# Side-chain recognition between a minibinder and a bacterial pyrophosphokinase

The target is 2-amino-4-hydroxy-6-hydroxymethyldihydropteridine pyrophosphokinase from a Paracoccaceae bacterium.

Target sequence: MNNYLIALGSNLANGQFSRLDILEKALLFMSGLEITPTAISEWWESKAFPVGSGSNYVNGVVEVSSSLKPAELLICLKKIEVQFGRESSERWSSRTLDLDLLACESLILPTKDTFMKWMTLPTTLQLKTTPNELILPHPRIQDRLFVLKPLFEVAPNWIHPILCKKPKELIMQGVWMPQDLLKPFKDR

Starting binder sequence: MSRRERVEELVDRLSVIAEFLRRRGPEGLLRFLKDFREVFKDLDPDFVREVVEAILARRGLTFDDLYR

The predicted pose of the binder on its target:
Amino acid sequence: MNNYLIALGSNLANGQFSRLDILEKALLFMSGLEITPTAISEWWESKAFPVGSGSNYVNGVVEVSSSLKPAELLICLKKIEVQFGRESSERWSSRTLDLDLLACESLILPTKDTFMKWMTLPTTLQLKTTPNELILPHPRIQDRLFVLKPLFEVAPNWIHPILCKKPKELIMQGVWMPQDLLKPFKDR
Amino acid sequence: MSRRERVEELVDRLSVIAEFLRRRGPEGLLRFLKDFREVFKDLDPDFVREVVEAILARRGLTFDDLYR
Repeated sequence: MNNYLIALGSNLANGQFSRLDILEKALLFMSGLEITPTAISEWWESKAFPVGSGSNYVNGVVEVSSSLKPAELLICLKKIEVQFGRESSERWSSRTLDLDLLACESLILPTKDTFMKWMTLPTTLQLKTTPNELILPHPRIQDRLFVLKPLFEVAPNWIHPILCKKPKELIMQGVWMPQDLLKPFKDR
Repeated sequence: MSRRERVEELVDRLSVIAEFLRRRGPEGLLRFLKDFREVFKDLDPDFVREVVEAILARRGLTFDDLYR
């Protein structure tokens, strides 16, 4: 059994499903794939990027237990995302659910040197480049308040295996612009 | 593994989600469980119903509450 940290986000509602409904169904789908939630953060509202690209996101982080290996778990997460982009009752062709694998305990994949290349990649290249292999931890965790805030809620003692920092330390060391700030999501 | 053990295993795997949703009021959990058959559509319907009933019962709810 491995402990994983997974980020969830949804920014597109339709007349049938709210963003919160989508996130809750994602948790249920995980359980159907032997990915068992063990802690769930509160939900937070953040702005879509780039500015004006859509409605605000609802974000959270879940800690899960699974016997799946990291690559197998990533495949399962992609299957869940497809469920929300492929159902005929939905009126959109783009995905409404983002699931990001953040970490598997202290595992560094594929190697420390490769991880460092991705973590230090300039922002402009980050937007244009997608890794061909699984990178763990997620190389952008330290740059994303919408990940770090809920991550602190579910795994306050998790230590980033390269930066050697806990989530609170990463939050305090980050430089956050006004558009990075979060609001508690208050729907319900 | 017996049927009872399989029901208990799935109920336990869903327990964190169920409690998370219940703490925000029963409507969230009830709505979550209405779509349960869609997520577990490959399982026996009677087995799925037993799981839903067990989750509800642990929280003082019944199947009738799903359809009020």

All structures and binding changes here are computed rather than measured, and reflect how a predictive model judges each variant's interface.

Candidate 1. The starting design is the first reference. F40H edits its second helix, where Phe40 rests against target Leu28 and Gly32. Predicted binding after F40H is about the same, and the reference stays. His40 only grazes Gly32, which suggests that the phenyl ring's packing contributes little.

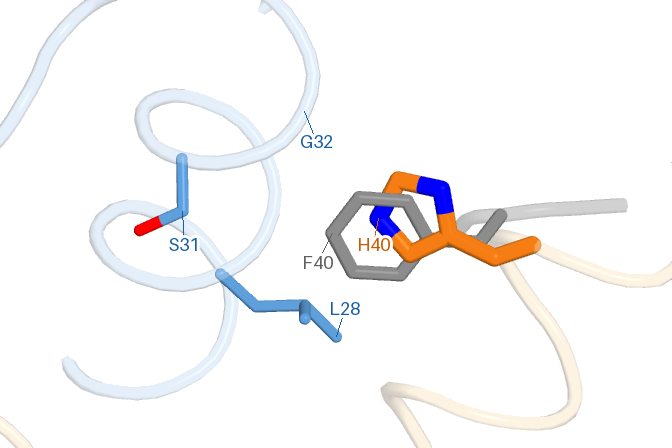
F40H beside target Leu28, Ser31 and Gly32, with the old side chain gray, the new one orange and target residues blue. Throughout, dashed lines are the polar contacts of just the one model drawn; the text follows the consensus of the predictions, so the two can differ.

Candidate 2. R13V replaces a first-helix arginine that hydrogen-bonds to the backbone of target Ser31 and lies against Thr36. In the R13V variant, the predicted bond with the target is far weaker than in the reference. The model cannot place this binder reliably. A short, nonpolar valine presumably cannot replace arginine's reach and hydrogen bonding.

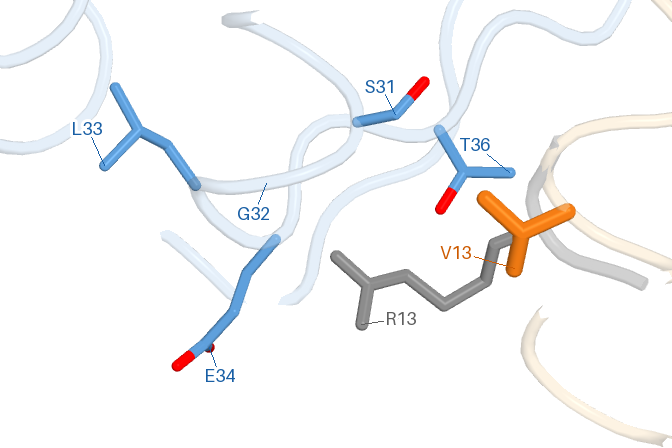
R13V with target Ser31, Gly32, Leu33, Glu34 and Thr36.

Candidate 3. F20H changes a first-helix ring that contacts target Ile40, Ser41 and Trp43. Following F20H, the binder is expected to hold the target more tightly, and it becomes the reference. His20 still touches Ile40 and Trp43, and hydrogen-bonds to target Glu24 and Trp43. A polar ring probably suits this partly polar patch better. Elsewhere, binder Ile17 gains contact with target Leu28 as binder Phe36 and Phe40 lose it, and binder Asp35 loses its salt bridge to target Lys25.

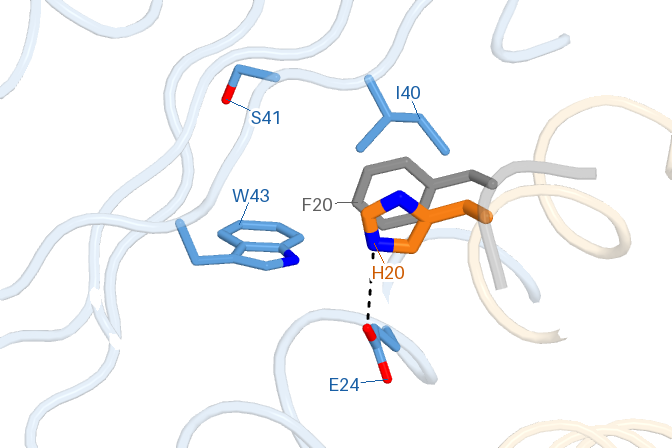
F20H with target Glu24, Ile40, Ser41 and Trp43.

Candidate 4. R24H edits a first-helix arginine that lies against target Leu20 and Glu24 and forms salt bridges with Glu24 and Asp187. Against the reference, the predicted binding outcome for R24H is a loss. His24 merely brushes target Glu42, and binder His20 parts from target Glu24. Histidine, shorter and mostly neutral, is probably a poor partner for these acidic groups.

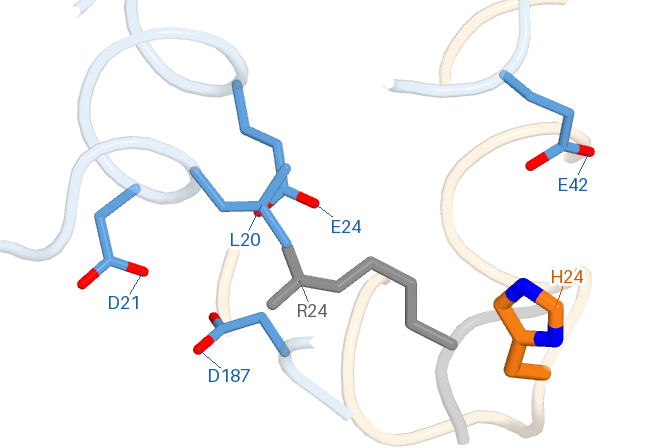
R24H with target Leu20, Asp21, Glu24, Glu42 and Asp187.

Candidate 5. V39L enlarges a second-helix valine seated on target Leu28 and Phe29. Computed binding after V39L is weaker. Leu39 keeps both partners, but binder Ile17 loses target Leu28 and binder His20 loses target Glu24. The added bulk may shift the binder enough to disturb its other helix.

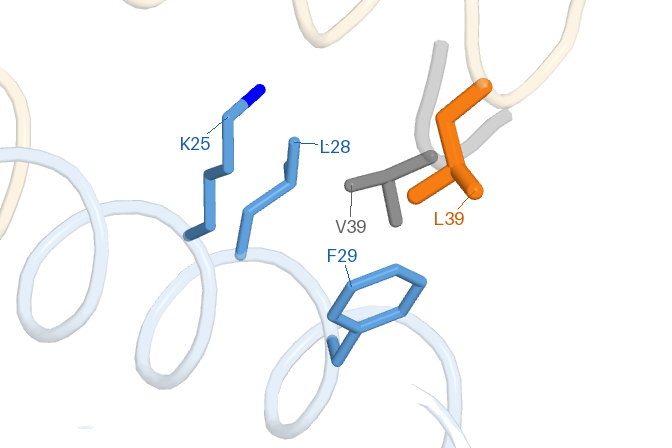
V39L with target Lys25, Leu28 and Phe29.

Candidate 6. H20V replaces the binder histidine that touches target Ile40 and hydrogen-bonds to Glu24 and Trp43. In the H20V variant, the modelled association is weaker than in the reference. Val20 meets target Glu24 and Ile40 but no longer reaches Trp43. Losing the ring and its hydrogen bonds is the likely cost.

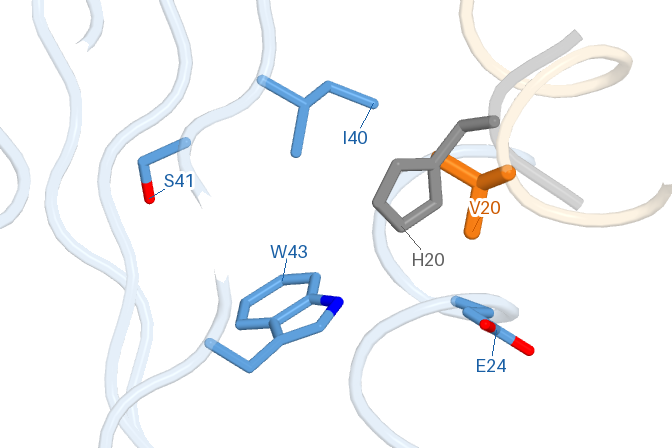
H20V with target Glu24, Ile40, Ser41 and Trp43.

Candidate 7. F40Y adds a hydroxyl to binder Phe40, which now touches only target Gly32. Following F40Y, the design is expected to bind about as tightly as the reference, so the edit is not kept. Tyr40 stays against Gly32 and hydrogen-bonds to the target backbone at Ser31 and Gly32. These bonds may only repay the cost of displacing water.

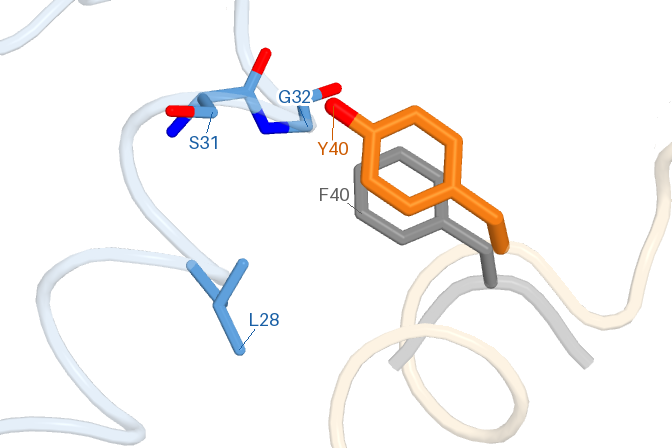
F40Y with target Leu28, Ser31 and Gly32.

Candidate 8. V39G removes the binder side chain that sits on target Leu28 and Phe29. Relative to the reference, the predicted outcome for V39G is a large loss of binding. Gly39 makes no lasting contact, and binder Ile17 and His20 again separate from target Leu28 and Glu24, respectively. Glycine probably leaves the hydrophobic patch uncovered and may also loosen the helix.

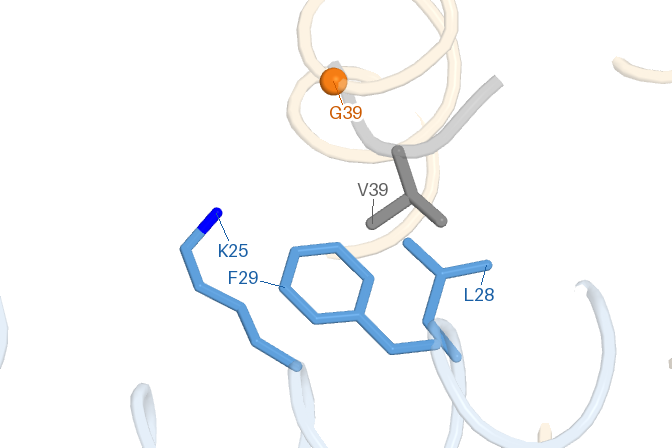
V39G with target Lys25, Leu28 and Phe29.

Candidate 9. I17F puts a ring in the first helix where Ile17 contacts target Leu27, Leu28 and Pro37. Predicted binding after I17F is much weaker. Phe17 keeps both leucines but exchanges Pro37 for target Glu24. The larger side chain seems to fit this nonpolar site less well.

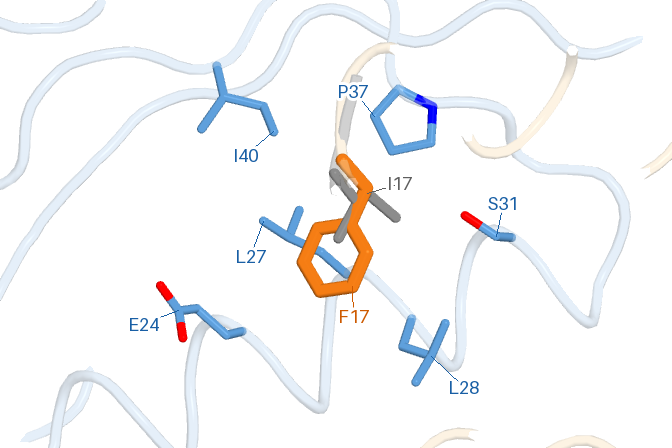
I17F with target Glu24, Leu27, Leu28, Ser31, Pro37 and Ile40.

Candidate 10. H20I substitutes isoleucine for the binder histidine that engages target Glu24, Ile40 and Trp43. In the H20I variant, the computed bond with the target is far weaker than in the reference. Ile20 makes only a glancing contact with Glu24. Like valine, it has no side-chain hydrogen bonds to offer, and its larger branched shape may be harder to accommodate.

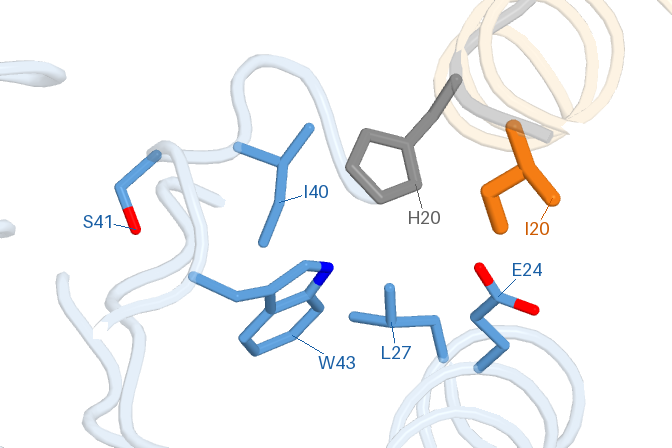
H20I with target Glu24, Leu27, Ile40, Ser41 and Trp43.

Candidate 11. R13L replaces the binder arginine that reaches target Thr36 and the Ser31 backbone. Following R13L, the binder is predicted to hold the target far less tightly. Leu13 retains the Thr36 contact without the hydrogen bond. Taken with R13V, this suggests that nonpolar packing alone is insufficient here.

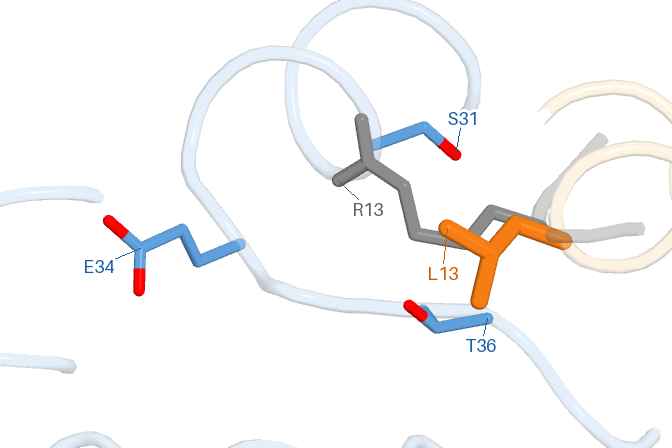
R13L with target Ser31, Glu34 and Thr36.

Candidate 12. V16F enlarges a first-helix valine lying on a target strand at Pro37, Thr38 and Ile40. Compared with the reference, the modelled binding outcome for V16F is a large loss. No dependable arrangement of the complex emerges, so the new contacts are unknown. Helix and strand may lie too close to admit a phenyl ring.

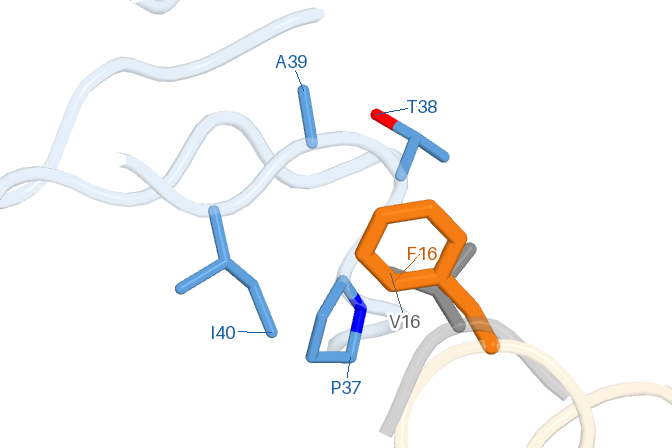
V16F with target Pro37, Thr38, Ala39 and Ile40.

Candidate 13. V39T exchanges a methyl for a hydroxyl on the binder valine touching target Leu28 and Phe29. Expected binding after V39T is much weaker. Thr39 keeps only Phe29, while binder Ile17 loses target Leu28 and binder His20 loses target Glu24. Because threonine is close to valine in size, polarity is the likely cause.

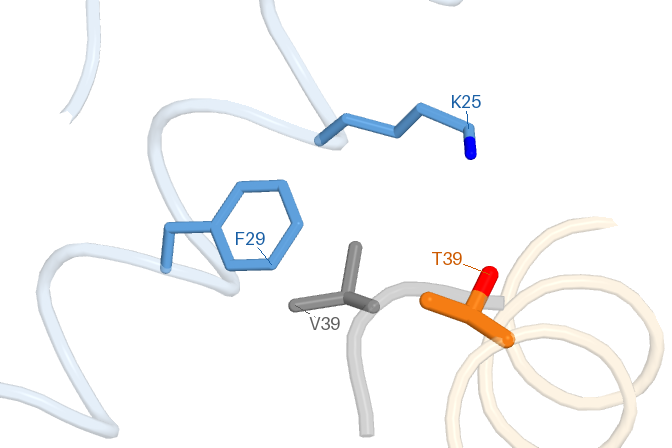
V39T with target Lys25 and Phe29, the old binder superimposed on the new pose.

Candidate 14. F32E introduces an acid into the second helix, where Phe32 leans on target Leu28. In the F32E variant, the predicted association is far weaker than in the reference. The binder's placement is too uncertain to show contacts. A carboxylate is plausibly a poor match for a leucine with acidic target Glu24 nearby.

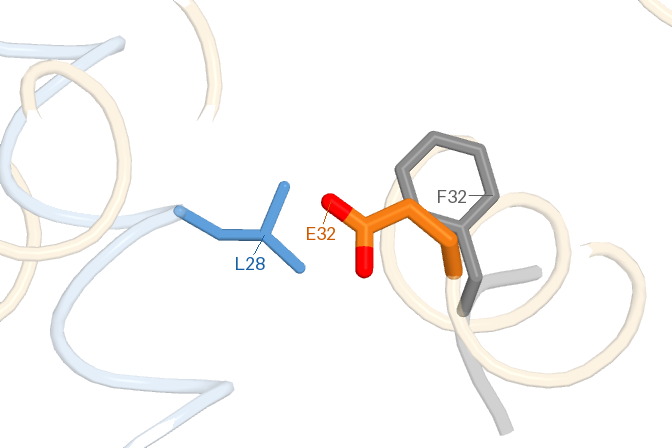
F32E with target Leu28, the variant superimposed on the earlier design's pose.

Candidate 15. D35H changes a second-helix aspartate that touches target Lys25. Following D35H, the design is predicted to bind far more tightly, and it becomes the reference, carrying F20H as well. His35 contacts target Asp21, Glu24, Lys25 and Leu28. It hydrogen-bonds to Glu24, which binder His20 releases, and binder Phe40 regains target Leu28. The benefit probably combines broader packing with removal of a negative charge near the target's acids.

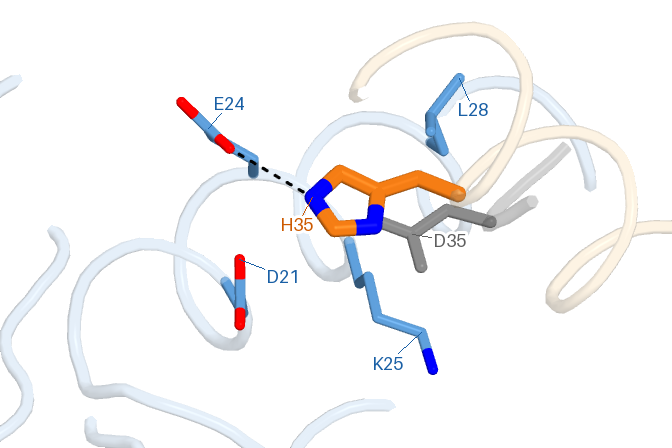
D35H with target Asp21, Glu24, Lys25 and Leu28.

Candidate 16. I17M lengthens binder Ile17, which still contacts target Leu27, Leu28 and Pro37. Against the new reference, the computed binding outcome for I17M is a loss. Met17 keeps the leucines and adds target Glu24 and Ile40 but gives up Pro37, while binder Phe40 loses target Leu28. Isoleucine's compact fit appears to matter more than a wider reach.

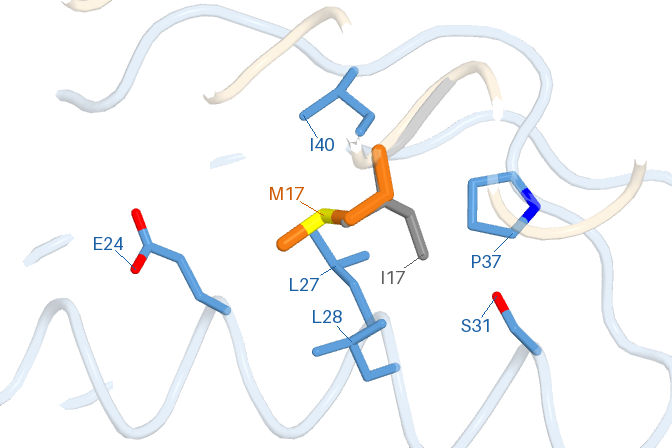
I17M with target Glu24, Leu27, Leu28, Ser31, Pro37 and Ile40.

Candidate 17. I17F, now alongside binder His35, again replaces the isoleucine on target Leu27, Leu28 and Pro37. Predicted binding after I17F is weaker. Phe17 touches target Glu24, Leu27, Leu28 and Ile40, and binder His20 loses its hydrogen bond to target Trp43. Each replacement of Ile17 forfeits Pro37, which points to shape as the difficulty.

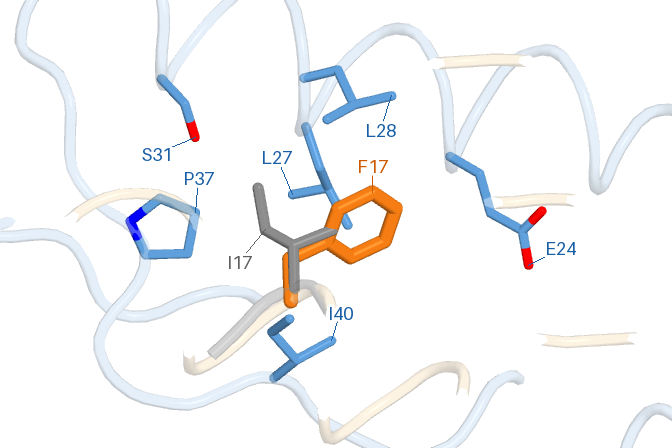
I17F in the His35 binder, with target Glu24, Leu27, Leu28, Ser31, Pro37 and Ile40.

The best design is candidate 15, which carries F20H and D35H. Its interface is modelled with confidence, and its predicted binding is far stronger than that of the starting design.

Final binder sequence: MSRRERVEELVDRLSVIAEHLRRRGPEGLLRFLKHFREVFKDLDPDFVREVVEAILARRGLTFDDLYR

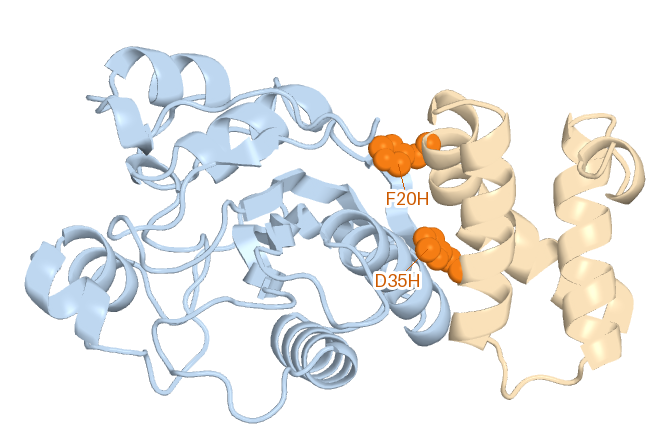
The final complex, with the target pale blue, the binder pale orange and the edited side chains His20 and His35 as orange spheres.

The predictions favor a closely fitted nonpolar center. Binder Val16 and Ile17 cover the target strand around Pro37 and the neighboring leucines, while binder Phe32 and Val39 cover the patch formed by target Leu28 and Phe29. Binder position 40 is more tolerant, accepting histidine or tyrosine with little predicted change.

Around this center, the predictions favor polar side chains with suitable reach. On the binder, these are Arg13 for the target's Ser31 backbone, His20 for its Trp43, Arg24 for its Asp187, and His35 for its helix around Glu24. They disfavor added bulk at binder positions 16, 17 and 39, glycine or threonine at 39, branched aliphatic residues at 13 and 20, histidine at 24, and negative charge at 32 or 35.